# Nanobody designs against a biotin carboxyl carrier protein

The target is the acetyl-CoA carboxylase biotin carboxyl carrier protein from Hyphomicrobiales.

Target sequence: PCLSRPGRRSRGDGPRSRPGPGAAPERGKTHPGAVPSPMVGTAYLRPSPEAKAFVEVGSRVEVGDKLLLIEAMKTFNEIVAPRAGTVAAIFVEDGQPVEYGEALIVIE

Starting nanobody, numbered sequentially along the chain: QVQLQESGGGLVQPGGSLRLSCAASGSISSFLILGWYRQPPGKQREWVATINFKDYTRYADSVKGRFAISRDNAKNTVYLQMNDLKPEDTAVYYCNARLRPSDSWGQGTQVTVSS

All structures and outcomes here are model predictions, and none has been checked by experiment.

## 1. What does Phe53Leu do?

Phe53 sits in the nanobody's CDR2, and its contacts are unknown because the starting design has no reliable pose. Predicted binding is weaker with leucine. The pose remains uncertain, so the loss of the aromatic ring is only a possible cause.

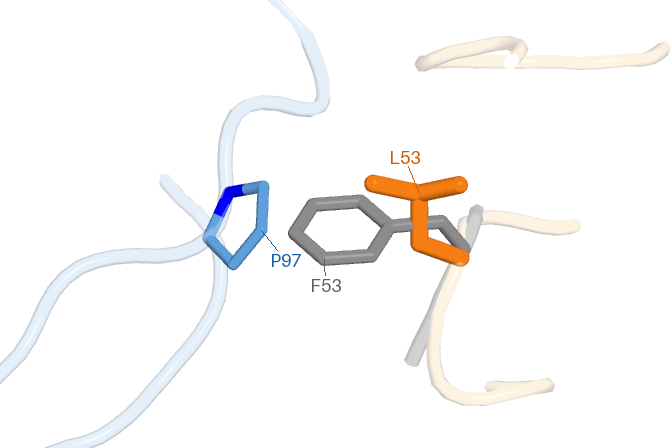
Phe53Leu near target Pro97, with the old binder overlaid on the new pose, the old side chain gray, the new one orange and target residues blue. Only one of the repeated predictions is pictured each time, with dashes for its possible hydrogen bonds; a bond that most other predictions lack is treated as absent in the text.

## 2. How does Phe53Tyr compare?

This mutation adds a hydroxyl to the same ring. Predicted binding is essentially unchanged, and the pose is still unresolved. Alongside leucine, this suggests that position 53 prefers an aromatic side chain. The starting design remains the running best.

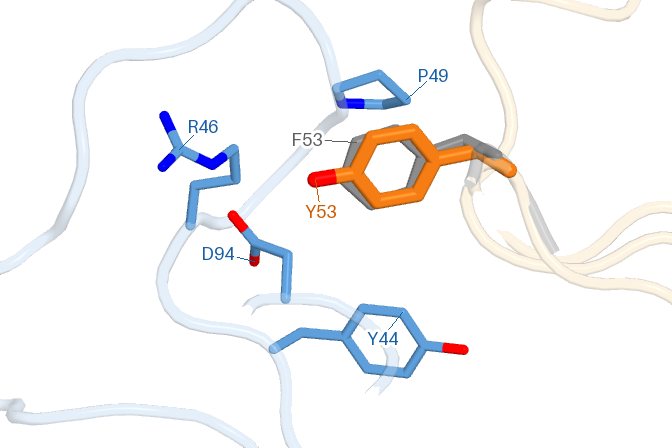
Phe53Tyr with target Tyr44, Arg46, Pro49 and Asp94.

## 3. What comes of Ser30Thr/Leu99Trp?

Ser30 in CDR1 and Leu99 in CDR3, neither with known contacts, both grow larger. The pair is expected to hurt. No dependable pose emerges to show which mutation is responsible.

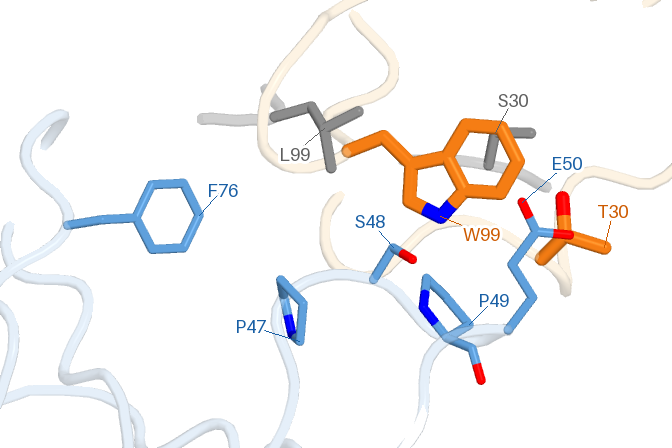
Ser30Thr/Leu99Trp with target Pro47, Ser48, Pro49, Glu50 and Phe76.

## 4. What happens with Arg100Pro?

Arg100 is a long, charged CDR3 residue whose partners cannot be assigned. Proline brings a large predicted gain and becomes part of the running best. A credible pose now appears, with Pro100 against target Phe76. Proline probably stiffens the loop while giving that aromatic ring a compact, nonpolar partner.

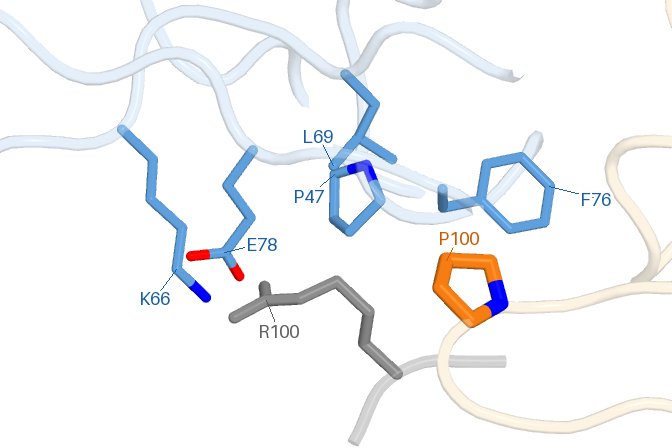
Arg100Pro with target Pro47, Leu69, Phe76 and Glu78.

## 5. How does Arg98His/Pro100Asp fare?

In CDR3, Arg98 forms a salt bridge with target Glu71, hydrogen-bonds to the backbone of target Lys74, and lies against both residues and Phe76. Pro100 also meets target Phe76. Predicted binding is much weaker, and the pose becomes unreliable. Histidine likely lacks arginine's reach and charge, while aspartate is a poor match for a nonpolar surface.

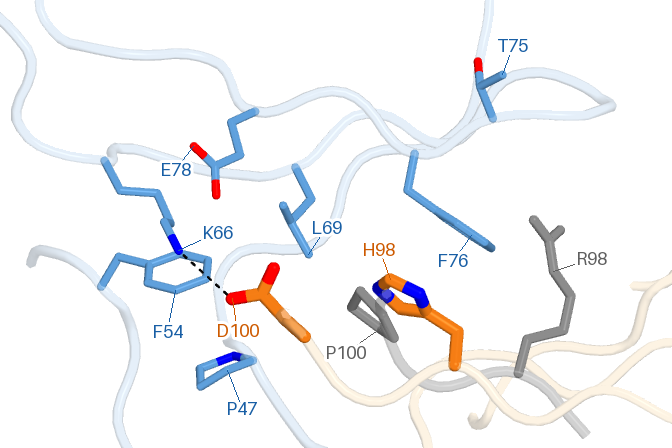
Arg98His/Pro100Asp with target Pro47, Leu69, Thr75 and Phe76.

## 6. What is the effect of Ser30Val/Phe31Ile?

These CDR1 residues lie at the interface's edge, with Ser30 grazing target Ser48 and Pro49, and Phe31 grazing Pro49. The result is a large predicted loss, with no trustworthy pose. Such light contacts do not explain it, though two beta-branched residues might distort the loop.

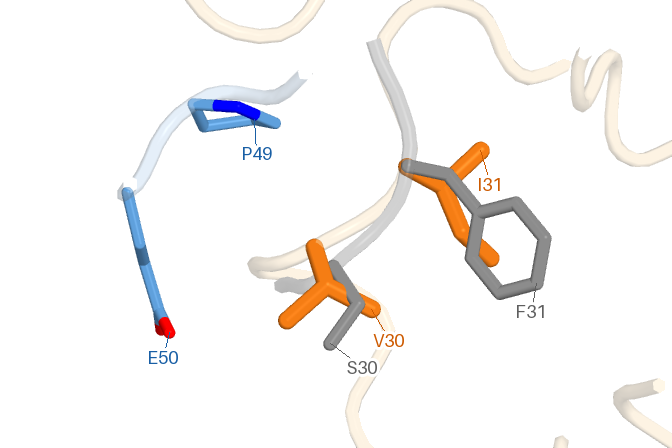
Ser30Val/Phe31Ile with target Pro49 and Glu50.

## 7. What about Arg98Glu/Pro100Leu?

This design reverses the charge facing target Glu71 and replaces the proline on target Phe76. It is expected to hurt badly, and it cannot be placed with confidence. Repulsion between binder Glu98 and target Glu71 is plausible, but a looser CDR3 could also contribute.

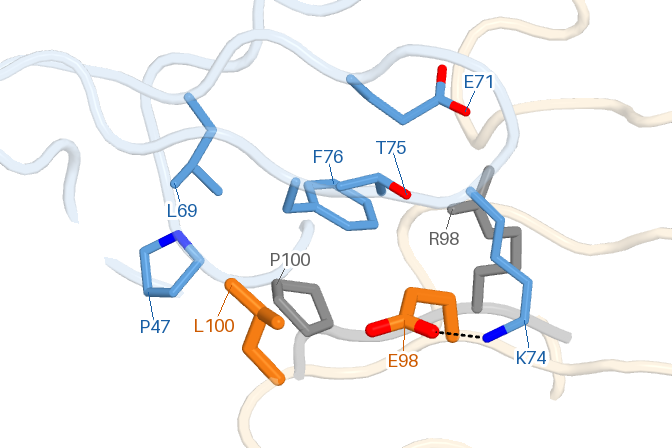
Arg98Glu/Pro100Leu with target Leu69, Glu71, Lys74 and Phe76.

## 8. What does Tyr56Pro/Leu99Met change?

Tyr56 in CDR2 rests on target Gly95, and Leu99 rests on target Ser48. Predicted binding weakens. Met99 still reaches target Ser48, but Pro56 makes no consistent contact. Losing a flat ring over the exposed glycine backbone may be the cost, although the two mutations are not tested separately.

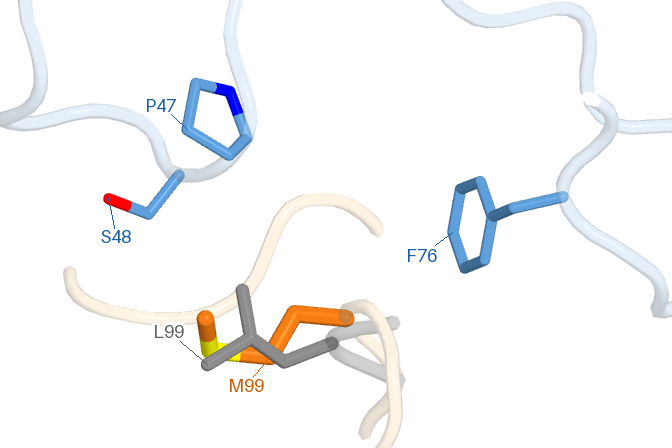
Leu99Met with target Pro47, Ser48 and Phe76.

## 9. What follows from Tyr56Phe?

Here the ring on target Gly95 loses only its hydroxyl. Predicted binding holds about level. Phe56 makes the same contact, so the hydroxyl seems dispensable. The running best keeps Tyr56.

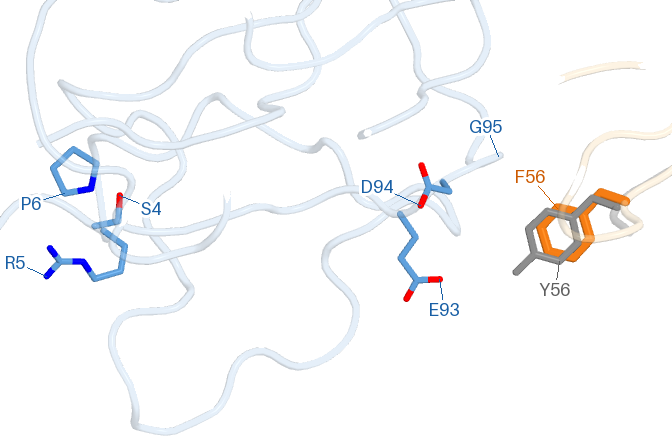
Tyr56Phe with target Glu93, Asp94 and Gly95.

## 10. Where does Tyr56Val/Arg98Asn lead?

Both the residue on target Gly95 and the one spanning target Glu71, Lys74 and Phe76 become shorter. A large predicted loss follows, and the pose is no longer clear. Neutral asparagine cannot form the salt bridge, and valine offers no ring, so either could be the cause.

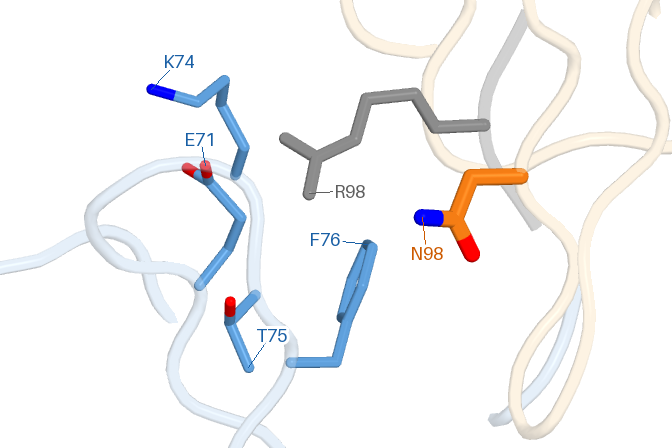
Arg98Asn with target Glu71, Lys74, Thr75 and Phe76.

## 11. How does Phe31Tyr/Ile33Val turn out?

In CDR1, Phe31 brushes target Pro49, while Ile33 sits against target Tyr44, Glu71 and Phe76. The pair is expected to help, and both mutations join the running best. Each new residue keeps the same partners, so the contacts leave the gain unexplained. Valine may fit more comfortably, or the tyrosine hydroxyl may suit the exposed edge.

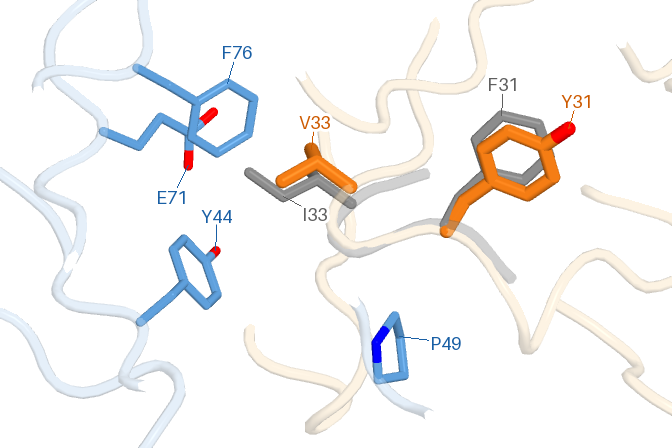
Phe31Tyr/Ile33Val with target Tyr44, Pro49, Glu71 and Phe76.

## 12. What results from Ser30Arg/Leu99Tyr?

In the running best, Ser30 now hydrogen-bonds to target Glu50, and Leu99 still lies on target Ser48. Predicted binding falls sharply. Arg30 only skims target Ser48, Pro49 and Glu50, and Tyr99 has no stable contact, although binder Leu32 gains target Pro47. The lost hydrogen bond and the extra bulk beside this target loop are both possible reasons.

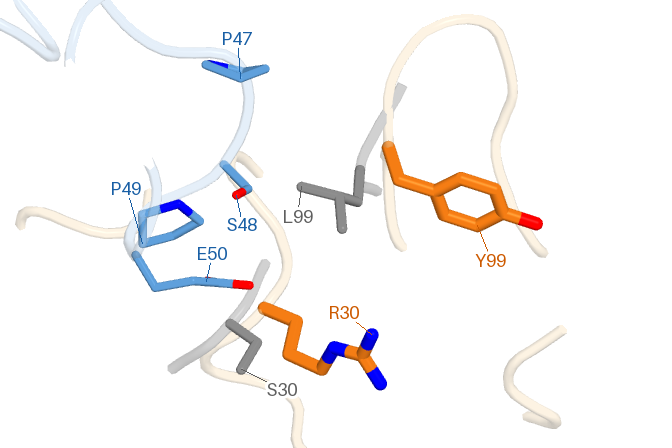
Ser30Arg/Leu99Tyr with target Pro47, Ser48, Pro49 and Glu50.

## 13. What does Ser29Ala do?

Ser29 in CDR1 makes glancing contact with target Pro49 and Glu50. The predicted effect is negligible, and the mutation is not kept here. Ala29 still brushes target Pro49, and the serine hydroxyl appears to add little.

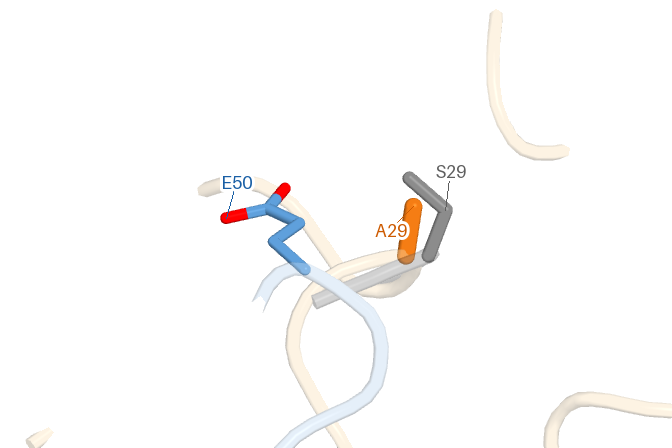
Ser29Ala with target Glu50.

## 14. How does Val33Ile/Pro100Leu perform?

Val33 touches target Tyr44, Glu71 and Phe76, and Pro100 touches Phe76. Enlarging both gives a large predicted loss. Yet Ile33 keeps the same partners, Leu100 adds target Leu69, and binder Leu32 adds target Pro47. More contact need not mean a better fit, and crowding or the loss of proline's rigidity may outweigh it.

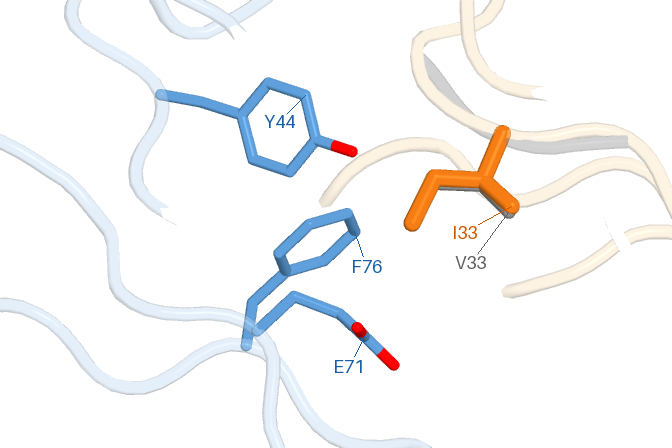
Val33Ile with target Tyr44, Glu71 and Phe76.

## 15. What happens with Asn52Ile/Arg58Lys?

In CDR2, Asn52 lies against target Tyr44 and hydrogen-bonds to it, while Arg58 only just reaches target Thr42. Predicted binding is far weaker, with no convincing pose. Isoleucine's side chain cannot make that hydrogen bond, which is a likely cost, but a contribution from Lys58 cannot be excluded.

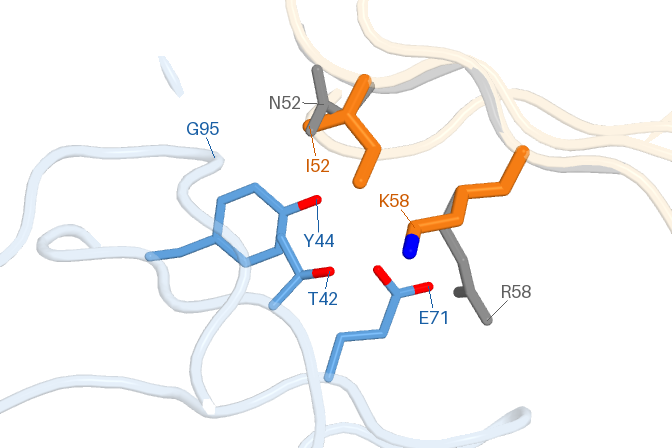
Asn52Ile/Arg58Lys overlaid on the earlier design's pose, with target Thr42, Tyr44, Glu71 and Gly95.

## 16. What comes of Ser29Ala/Leu99Ser?

Ser29 skirts target Pro49 and Glu50, and Leu99 presses on target Ser48. Predicted binding is stronger, and both mutations enter the running best. Ala29 keeps those faint contacts, while Ser99 lightly touches target Pro47, Ser48, Pro49 and Phe76. Binder Leu32 gains target Pro47, and Pro100 gains target Leu69.

Since Ser29Ala alone made little difference, Leu99Ser probably drives the gain. A smaller side chain may let its neighbors settle closer to the target.

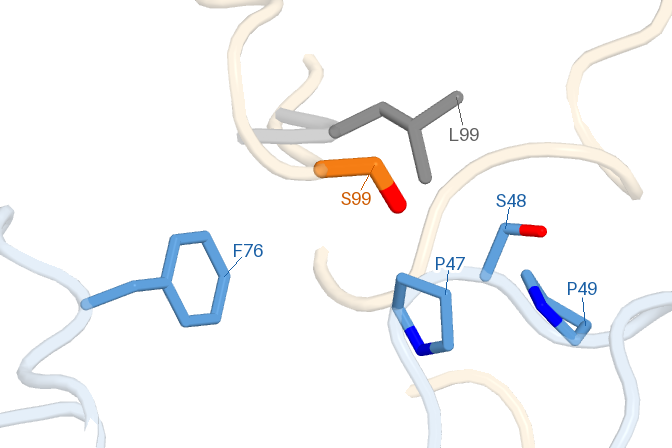
Leu99Ser with target Pro47, Ser48, Pro49 and Phe76.

## 17. How does Ser99Leu/Pro100Arg fare?

This restores the starting residues where Ser99 brushes target Pro47, Ser48, Pro49 and Phe76, and Pro100 covers target Leu69 and Phe76. It is expected to hurt considerably. Leu99 only grazes target Phe76. Arg100 contacts target Phe76 and Glu78, with a hydrogen bond to the former's backbone and a salt bridge to the latter, but misses Leu69. These polar bonds apparently cannot replace a compact, rigid loop.

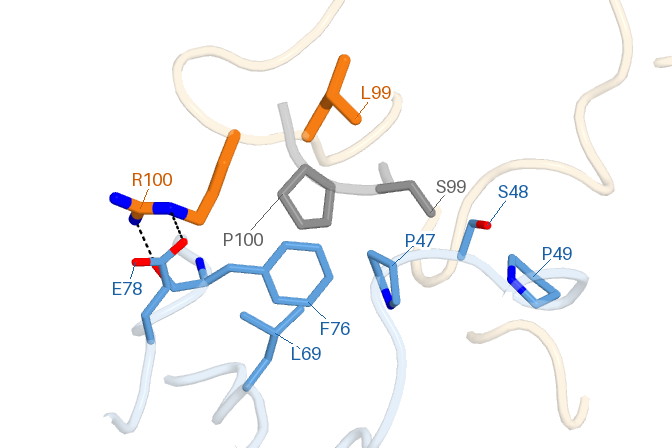
Ser99Leu/Pro100Arg with target Ser48, Leu69, Phe76 and Glu78.

## Which design is best overall?

Design 16 is the best, carrying Ser29Ala/Phe31Tyr/Ile33Val/Leu99Ser/Arg100Pro. Its predicted binding is much stronger than that of the starting nanobody, and its interface is modelled with moderate confidence.

Final sequence: QVQLQESGGGLVQPGGSLRLSCAASGSIASYLVLGWYRQPPGKQREWVATINFKDYTRYADSVKGRFAISRDNAKNTVYLQMNDLKPEDTAVYYCNARSPPSDSWGQGTQVTVSS

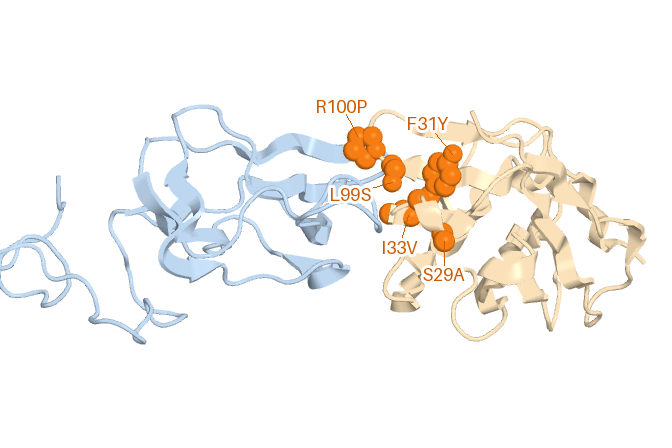
The final complex, with the target pale blue, the binder pale orange and side chains that differ from the start shown as orange spheres.

## What does this target want from a binder?

The predictions favor compact, nonpolar residues over the target's strand residues Tyr44, Leu69 and Phe76. Binder Leu32 and Val33 cover Tyr44 and Phe76, and Pro100 covers Leu69 and Phe76. Proline at 100 has the clearest support of any single mutation. Beside it, a small serine at 99 appears to suit the target's Pro47 to Pro49 loop.

Polar contacts flank this patch. Binder Arg98 pairs with target Glu71 and the Lys74 backbone, and binder Asn52 hydrogen-bonds to target Tyr44. Every design replacing either shows a large predicted loss, though always with a second mutation present.

The predictions also favor aromatic rings at binder position 53, against target Tyr44, Pro49 and Asp94, and at 56, over target Gly95. Phenylalanine and tyrosine do about equally well at both. Binder Lys54 meets target Asp94, and framework residues Tyr37 and Trp105 meet target Lys74, but none of the three is varied.

On this computed evidence, it is best to avoid bulk at binder position 99, leucine or charged residues at 100, and the loss of Arg98 or Asn52. Replacing Ser30 is also suspect, although it is never changed alone. Extra contacts, even a new salt bridge, do not guarantee a predicted gain.